# Side-chain preferences of a nanobody against a Blepharisma glutaredoxin

The target was a glutaredoxin domain-containing protein from *Blepharisma stoltei*, possibly a single domain of it. The site comprised a short stretch of strand with neighbouring loops and helices. All structures and binding outcomes came from computational prediction, and none was measured in an assay.

Target sequence: MGAYCCSSQEPTRDDFSIENEVKDSNVVVFSKPGCTDSLRAKTLLYSIDALPKVIEVNKRTYYLKEKLKLETKQESFPYVFIAGKFIGGYEELQNQINKGTIQKMLKDENNKQTQ

Starting nanobody: QVQLQESGGGLVQPGGSLRLSCAASGLISSLYSMGWFRQAPGKEREFVAMIRWRRGRADYADSVKGRFTISRDNGKNTVYLQMDSLKPEDTAVYYCAAESIFSPLGLGAGYFDSWGQGTQVTVSS

Here is the predicted structure of the unmutated complex.
């Protein structure tokens, strides 16, 4: 019966909010175990000192993938959010890093001037 | 997902001022930015100003910098556009627009997924 252990380790859909997670951290990566592009995205972010909060999506939390796909129209992992904004997967992240966009977004968050 | 309601448009003389308001309701948790576009007769809809919801950073079109100020009410889901030193070329329908945290990154009208009905601003002597 391990109900207590299983219940506390498997949050319901109402307990987890993608919107809250991406608002609460400057760098969020939704990742799939064994996904090469998820690993590449994490490595790329680390290389610019942008330590990600990584949310691993597995069989028990697959509803997160369903919502991410519906909202972003992106089929494949990873789903990368910077400063609360969806960037894309690995290729989109790399492109925006090459343009300096990611670095500027993160600099704006760390050195935020008031409105 | 997000419903937008503009107000504050009207007729004003050149050099005058107007203040537009836009109230957001609905799925506010997915909101990334709100802003304003305008469309003059016979022209394409063009960006005016936007403000990021998370940190309040504002961006402006070159044609309005120094004359228009976008702001938000911290306690309400409302954005304001203060328009000073108005010129006849500012005459347009002004549309409030909102950008989702899930939509592609960009500033063109195609990157905004919620729109108000528009409010007319006419600058005429």
């Amino acid at each position: 019966m391990g109900a207590y252990c299983c219940s506390s380790q498997e949050p319901t859909r109402d307990d987890f909010s993608i919107e809250n997670e991406v608002k609460d951290s400057n760098v969020v990566v939704f990742s799939k175990p064994g996904c090469t592009d998820s690993l590449r995205a994490k490595t790329l972010l680390y290389s610019i000192d942008a330590l990600p909060k990584v949310i691993e999506v597995n069989k028990r939390t697959y509803y997160l993938k369903e919502k991410l796909k519906l909202e972003t129209k992106q089929e494949s992992f990873p789903y990368v959010f910077i400063a609360g904004k969806f960037i894309g997967g690995y290729e989109e992240l790399q492109n925006q890093i090459n343009k300096g966009t990611i670095q500027k977004m993160l600099k704006d968050e760390n050195n935020k001037q008031t409105q | 997902q997000v419903q937008l309601q503009e107000s504050g448009g009207g007729l004003v003389q050149p050099g005058g001022s107007l203040r537009l308001s836009c109230a957001a309701s609905g799925l506010i948790s997915s909101l990334y930015s709100m802003g304003w576009f305008r469309q003059a007769p016979g022209k394409e809809r063009e960006f005016v100003a936007m403000i990021r919801w998370r940190r309040g950073r504002a961006d402006y079109a070159d044609s309005v910098k120094g004359r228009f100020t976008i702001s938000r009410d911290n306690g309400k889901n409302t954005v304001y556009l203060q328009m000073d030193s108005l010129k006849p070329e500012d005459t347009a329908v002004y549309y409030c627009a909102a950008e989702s945290i899930f939509s592609p990154l960009g500033l063109g009208a195609g990157y905004f997924d919620s729109w108000g009905q528009g409010t007319q601003v006419t600058v005429s002597s």

Numbering runs sequentially along each chain and follows no antibody scheme. Each round made one or more swaps in the parent sequence, meaning the best design up to that point.

## 1. Y32I

Y32I was predicted to fall far behind the parent sequence. Tyr32, in CDR1, had rested against target Gly84 and Lys85, whereas the isoleucine variant could not be placed reliably on the target. A short, branched side chain probably could not cover this patch as the flat ring had.

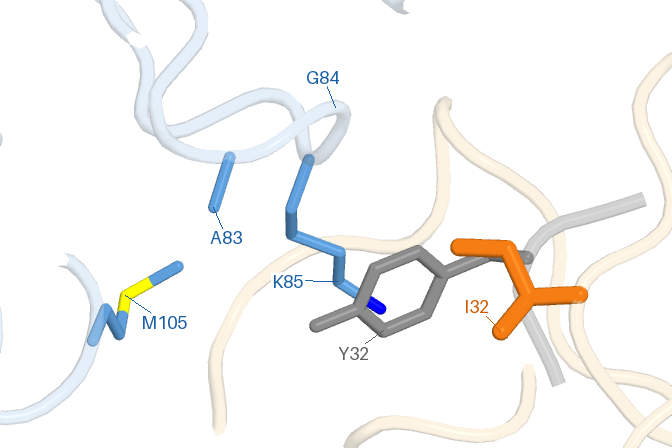
Y32I near target Ala83, Gly84, Lys85 and Met105, with the old side chain gray, the new one orange and target residues blue. Only one of the repeated predictions is pictured each time, with dashes for its possible hydrogen bonds; some don't hold up in repeat predictions, and the text doesn't count them.

## 2. R55N/D113A

Predicted affinity following R55N/D113A was higher. In CDR2, Arg55 had formed a salt bridge with target Glu109 and lain against Lys112. Asn55 hydrogen-bonded to Glu109 instead, and the binder's Arg54 gained packing against that glutamate. Position 113, in CDR3, made no lasting contact before or after. Removing a positive charge beside Lys112 may have helped, but neither swap was tested alone. Both were carried forward.

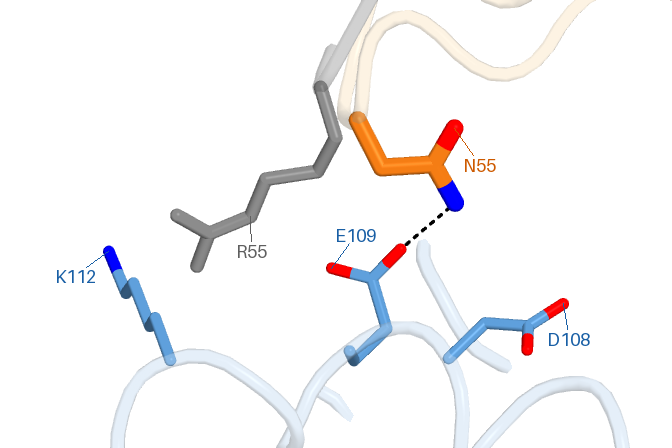
R55N near target Asp108, Glu109 and Lys112.

## 3. S100K

The computed effect of S100K on binding was strongly unfavorable. Ser100, in CDR3, had hydrogen-bonded through its backbone to target Lys85, and with lysine no dependable binding mode emerged. The long, charged side chain may have disturbed the loop that presented this bond.

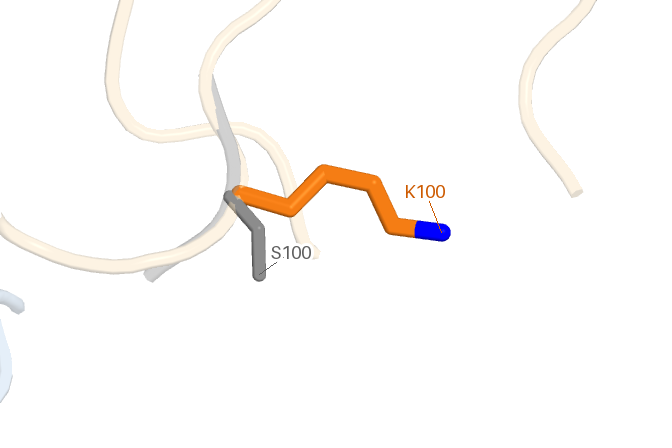
S100K laid onto the parent's pose, with no target residue close enough to draw.

## 4. F102R

The F102R variant was modelled as binding far more weakly than the parent sequence. Phe102, in CDR3, had nestled among target Ile18, Glu19, Glu71, Thr72 and Phe81; the arginine variant had no trustworthy pose. Despite the two glutamates, this pocket appeared to favor a nonpolar ring over a positive charge.

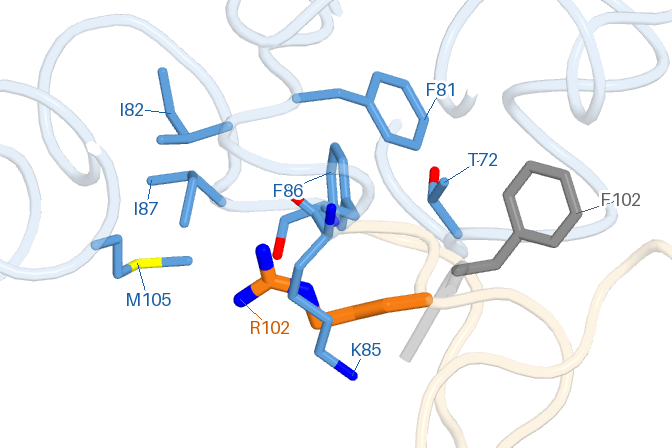
F102R laid onto the parent's pose, near target Thr72, Phe81, Lys85, Phe86 and Ile87.

## 5. R57T

R57T came out ahead of the parent sequence in the prediction. Arg57, in CDR2, had paired with target Asp108 but also sat close to the like charge of Lys104. Thr57 simply packed against Asp108, and the binder's Asn55 gained packing on target Glu109. Relief of repulsion plausibly outweighed the lost salt bridge, and the swap was kept.

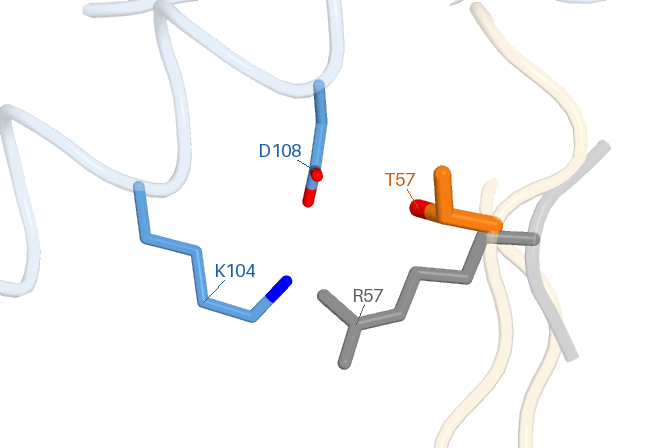
R57T near target Lys104 and Asp108.

## 6. E99G

Expected affinity dropped sharply with E99G. Glu99, in CDR3, had formed a salt bridge with target Lys85, and the glycine variant could not be docked with confidence. Losing the charge pair was a likely cause, although glycine may also have loosened the loop.

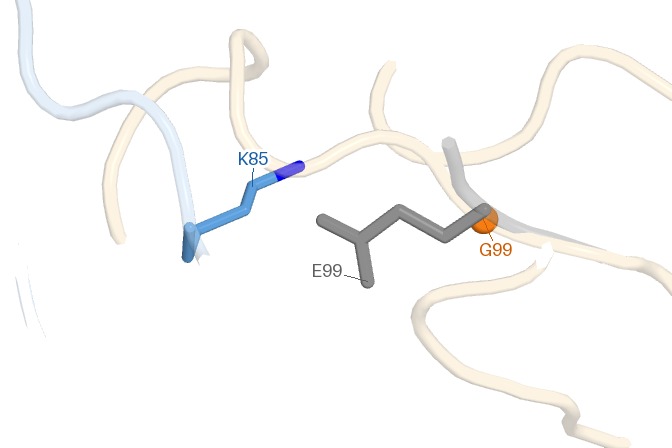
E99G laid onto the parent's pose, near target Lys85.

## 7. S100E

S100E had an unfavorable predicted effect. Glu100 kept the backbone hydrogen bond that serine had made to target Lys85, so the contacts did not explain the decline. Since lysine had also fared poorly, the position seemed to prefer a small, uncharged residue.

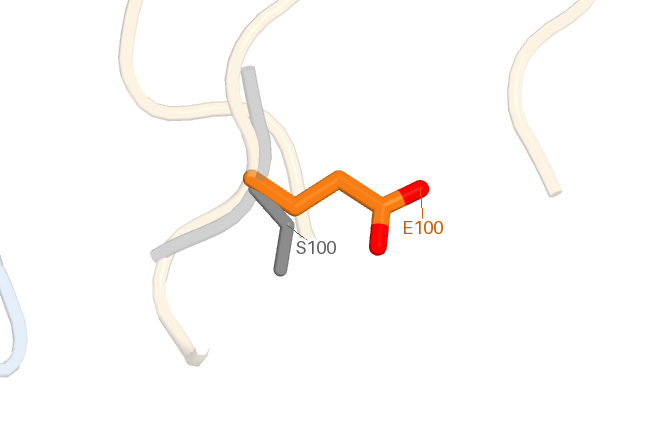
S100E, with no target residue close enough to draw.

## 8. N55L/F102S

Modelled binding of the N55L/F102S variant was much weaker than that of the parent sequence. Asn55 had hydrogen-bonded to target Glu109 and packed on it and Lys112, while Phe102 had occupied the pocket by target Ile18 and Phe81. The variant yielded no reliable complex. Leucine could not supply that side-chain bond, and serine would leave the pocket largely empty, but the two effects could not be separated.

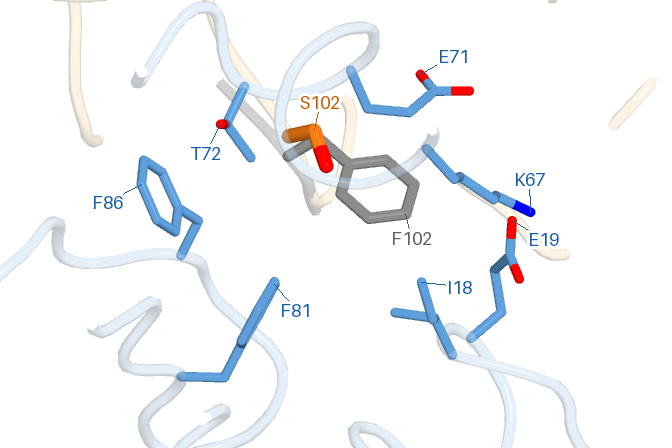
F102S laid onto the parent's pose, near target Ile18, Glu19, Glu71, Thr72 and Phe81.

## 9. A58T

A58T was predicted to be about level with the parent sequence. Neither residue at this CDR2 position touched the target consistently, which probably explained the indifference. Alanine stayed.

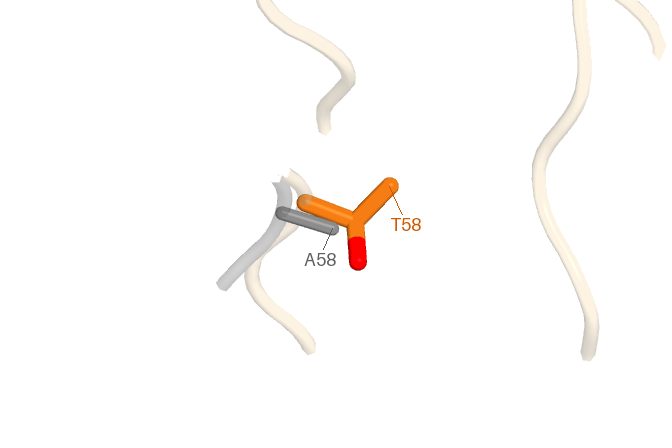
A58T, with no target residue close enough to draw.

## 10. Y32R

Computed affinity following Y32R was far lower. Tyrosine's packing on target Gly84 and Lys85 gave way to an uncertain pose. Arginine may have been repelled by Lys85, but uncharged isoleucine had also done badly, making loss of the ring the simpler shared explanation.

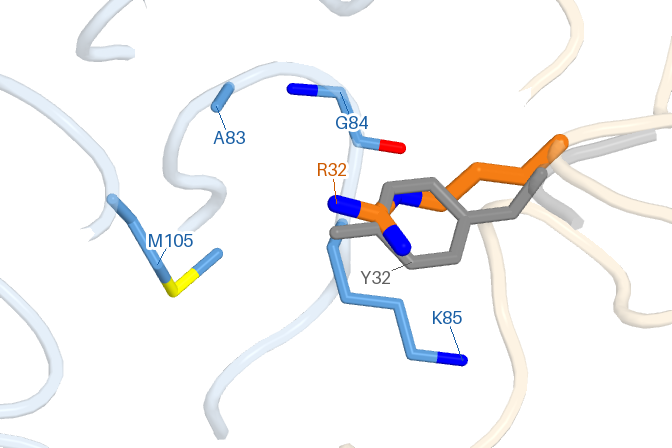
Y32R near target Ala83, Gly84, Lys85 and Met105.

## 11. F102Q

The modelled effect of F102Q was strongly unfavorable. Without the phenylalanine against target Ile18, Phe81 and their neighbours, no convincing complex formed. Glutamine is neutral, so charge alone seemed unable to account for the sensitivity of this position.

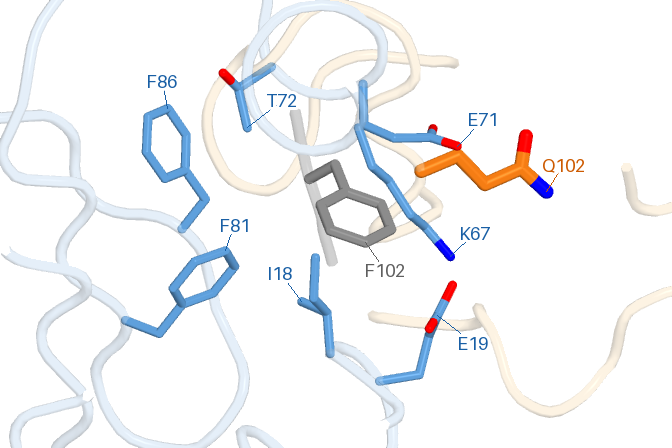
F102Q laid onto the parent's pose, near target Ile18, Glu19, Glu71, Thr72 and Phe81.

## 12. F102K

The F102K variant was expected to bind far more weakly than the parent sequence. Lysine might in principle have paired with target Glu19 or Glu71, yet the binder again found no settled position. Like arginine and glutamine, it apparently could not replace the ring's broad nonpolar surface.

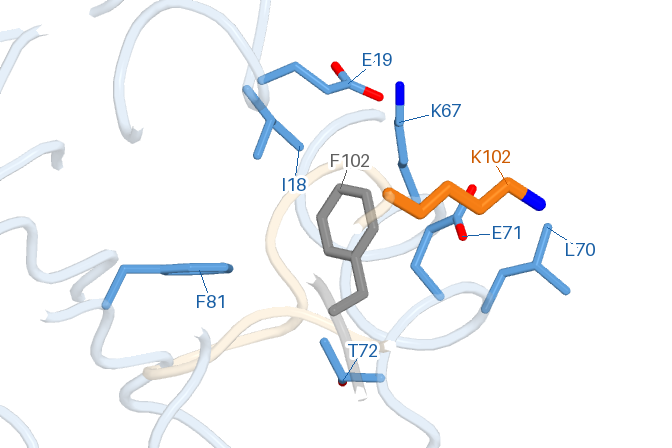
F102K laid onto the parent's pose, near target Ile18, Glu19, Lys67, Glu71 and Phe81.

## 13. S29W

S29W was predicted to trail the parent sequence. Ser29, in CDR1, had only grazed target Glu19. Trp29 packed against it and added a backbone hydrogen bond to target Lys23, but the binder's Ile101 lost its packing on target Gly84. The bulky ring may have gained peripheral contacts at the expense of the central fit.

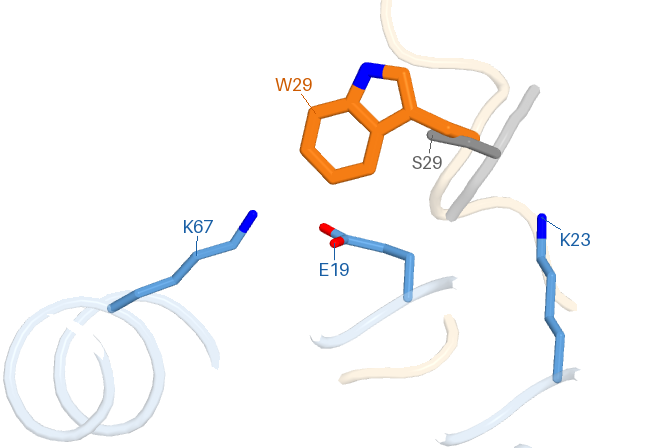
S29W near target Glu19, Lys23 and Lys67.

## 14. G110E

Predicted affinity rose with G110E. Neither glycine nor glutamate at this CDR3 position made a persistent target contact, so the interface offered no direct explanation. A less flexible loop or altered overall charge might have contributed. The swap was carried forward.

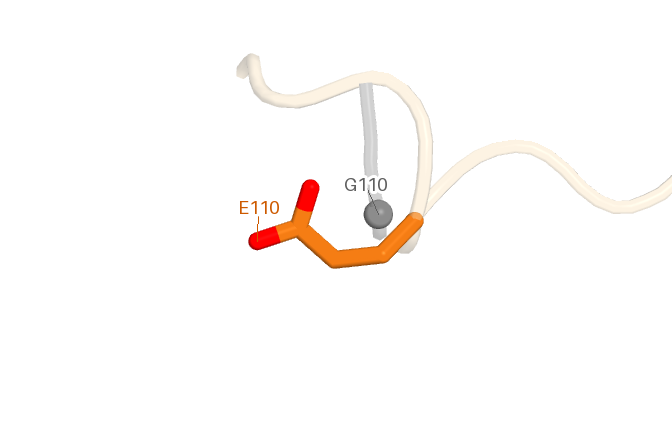
G110E, with no target residue close enough to draw.

## 15. S103G

S103G had essentially no computed effect on binding. Ser103, in CDR3, had hydrogen-bonded to target Lys85 through both backbone and side chain. Glycine kept the backbone bond, and the binder's Pro104 gained one to the same lysine, perhaps offsetting the missing hydroxyl. Serine was retained.

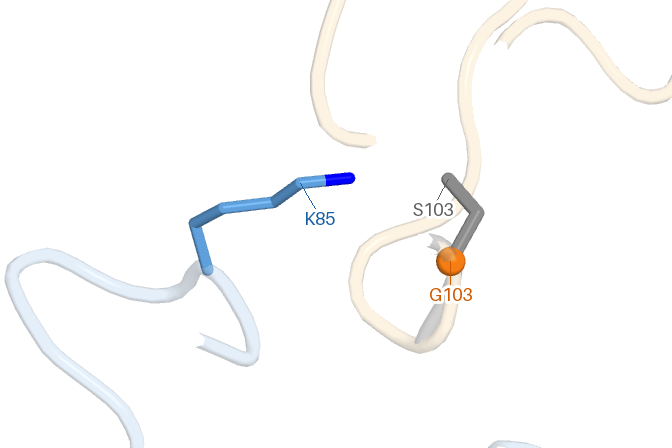
S103G near target Lys85.

## 16. A58T

Assessed in the parent sequence that now carried Glu110, the A58T variant again had predicted binding roughly on par with its parent. Position 58 still made no stable contact with the target, and the swap was not adopted.

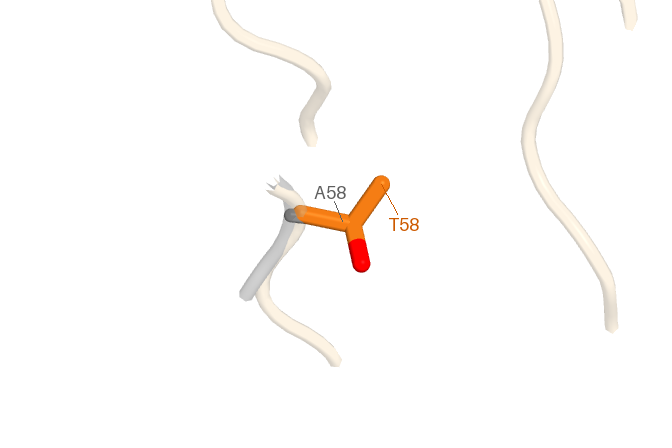
A58T, with no target residue near enough to be shown.

## The resulting design

The best design carried R55N/R57T/G110E/D113A. It was predicted to bind far better than the starting nanobody, with a confidently modelled interface.

Final sequence: QVQLQESGGGLVQPGGSLRLSCAASGLISSLYSMGWFRQAPGKEREFVAMIRWRNGTADYADSVKGRFTISRDNGKNTVYLQMDSLKPEDTAVYYCAAESIFSPLGLGAEYFASWGQGTQVTVSS

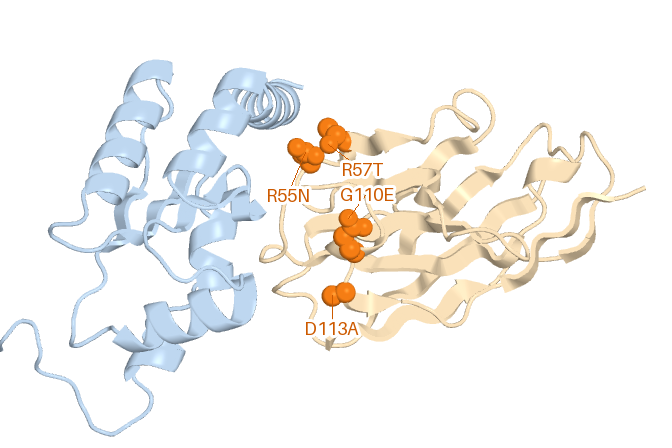
The final complex, with the target pale blue, the binder pale orange and side chains that differ from the start as orange spheres.

## What the predictions favored

The interface centred on target Lys85 and the pocket beside Ile18 and Phe81. The predictions favored an aromatic ring at binder position 102 to fill that pocket, another at 32 over target Gly84 and Lys85, an acid at 99 to pair with Lys85, and a small, uncharged residue at 100. The hydroxyl at 103 appeared dispensable.

Binder Ile101 shared a backbone hydrogen bond with target Phe86, Leu105 lay against target Lys85, and Arg54 bridged to target Glu109 while bonding to the region from Val22 to Asn26. These three were never varied, so their side-chain requirements remained untested.

Facing the mixed charges of target Lys104, Asp108, Glu109 and Lys112, the predictions favored a short, neutral polar residue at 57 and possibly at 55, where asparagine arrived together with Ala113. Glutamate at 110 was preferred for unclear reasons. The changes to avoid, on this computed evidence, were polar or charged residues at 102, loss of the ring at 32 or the acid at 99, long charged residues at 100, and tryptophan's bulk at 29.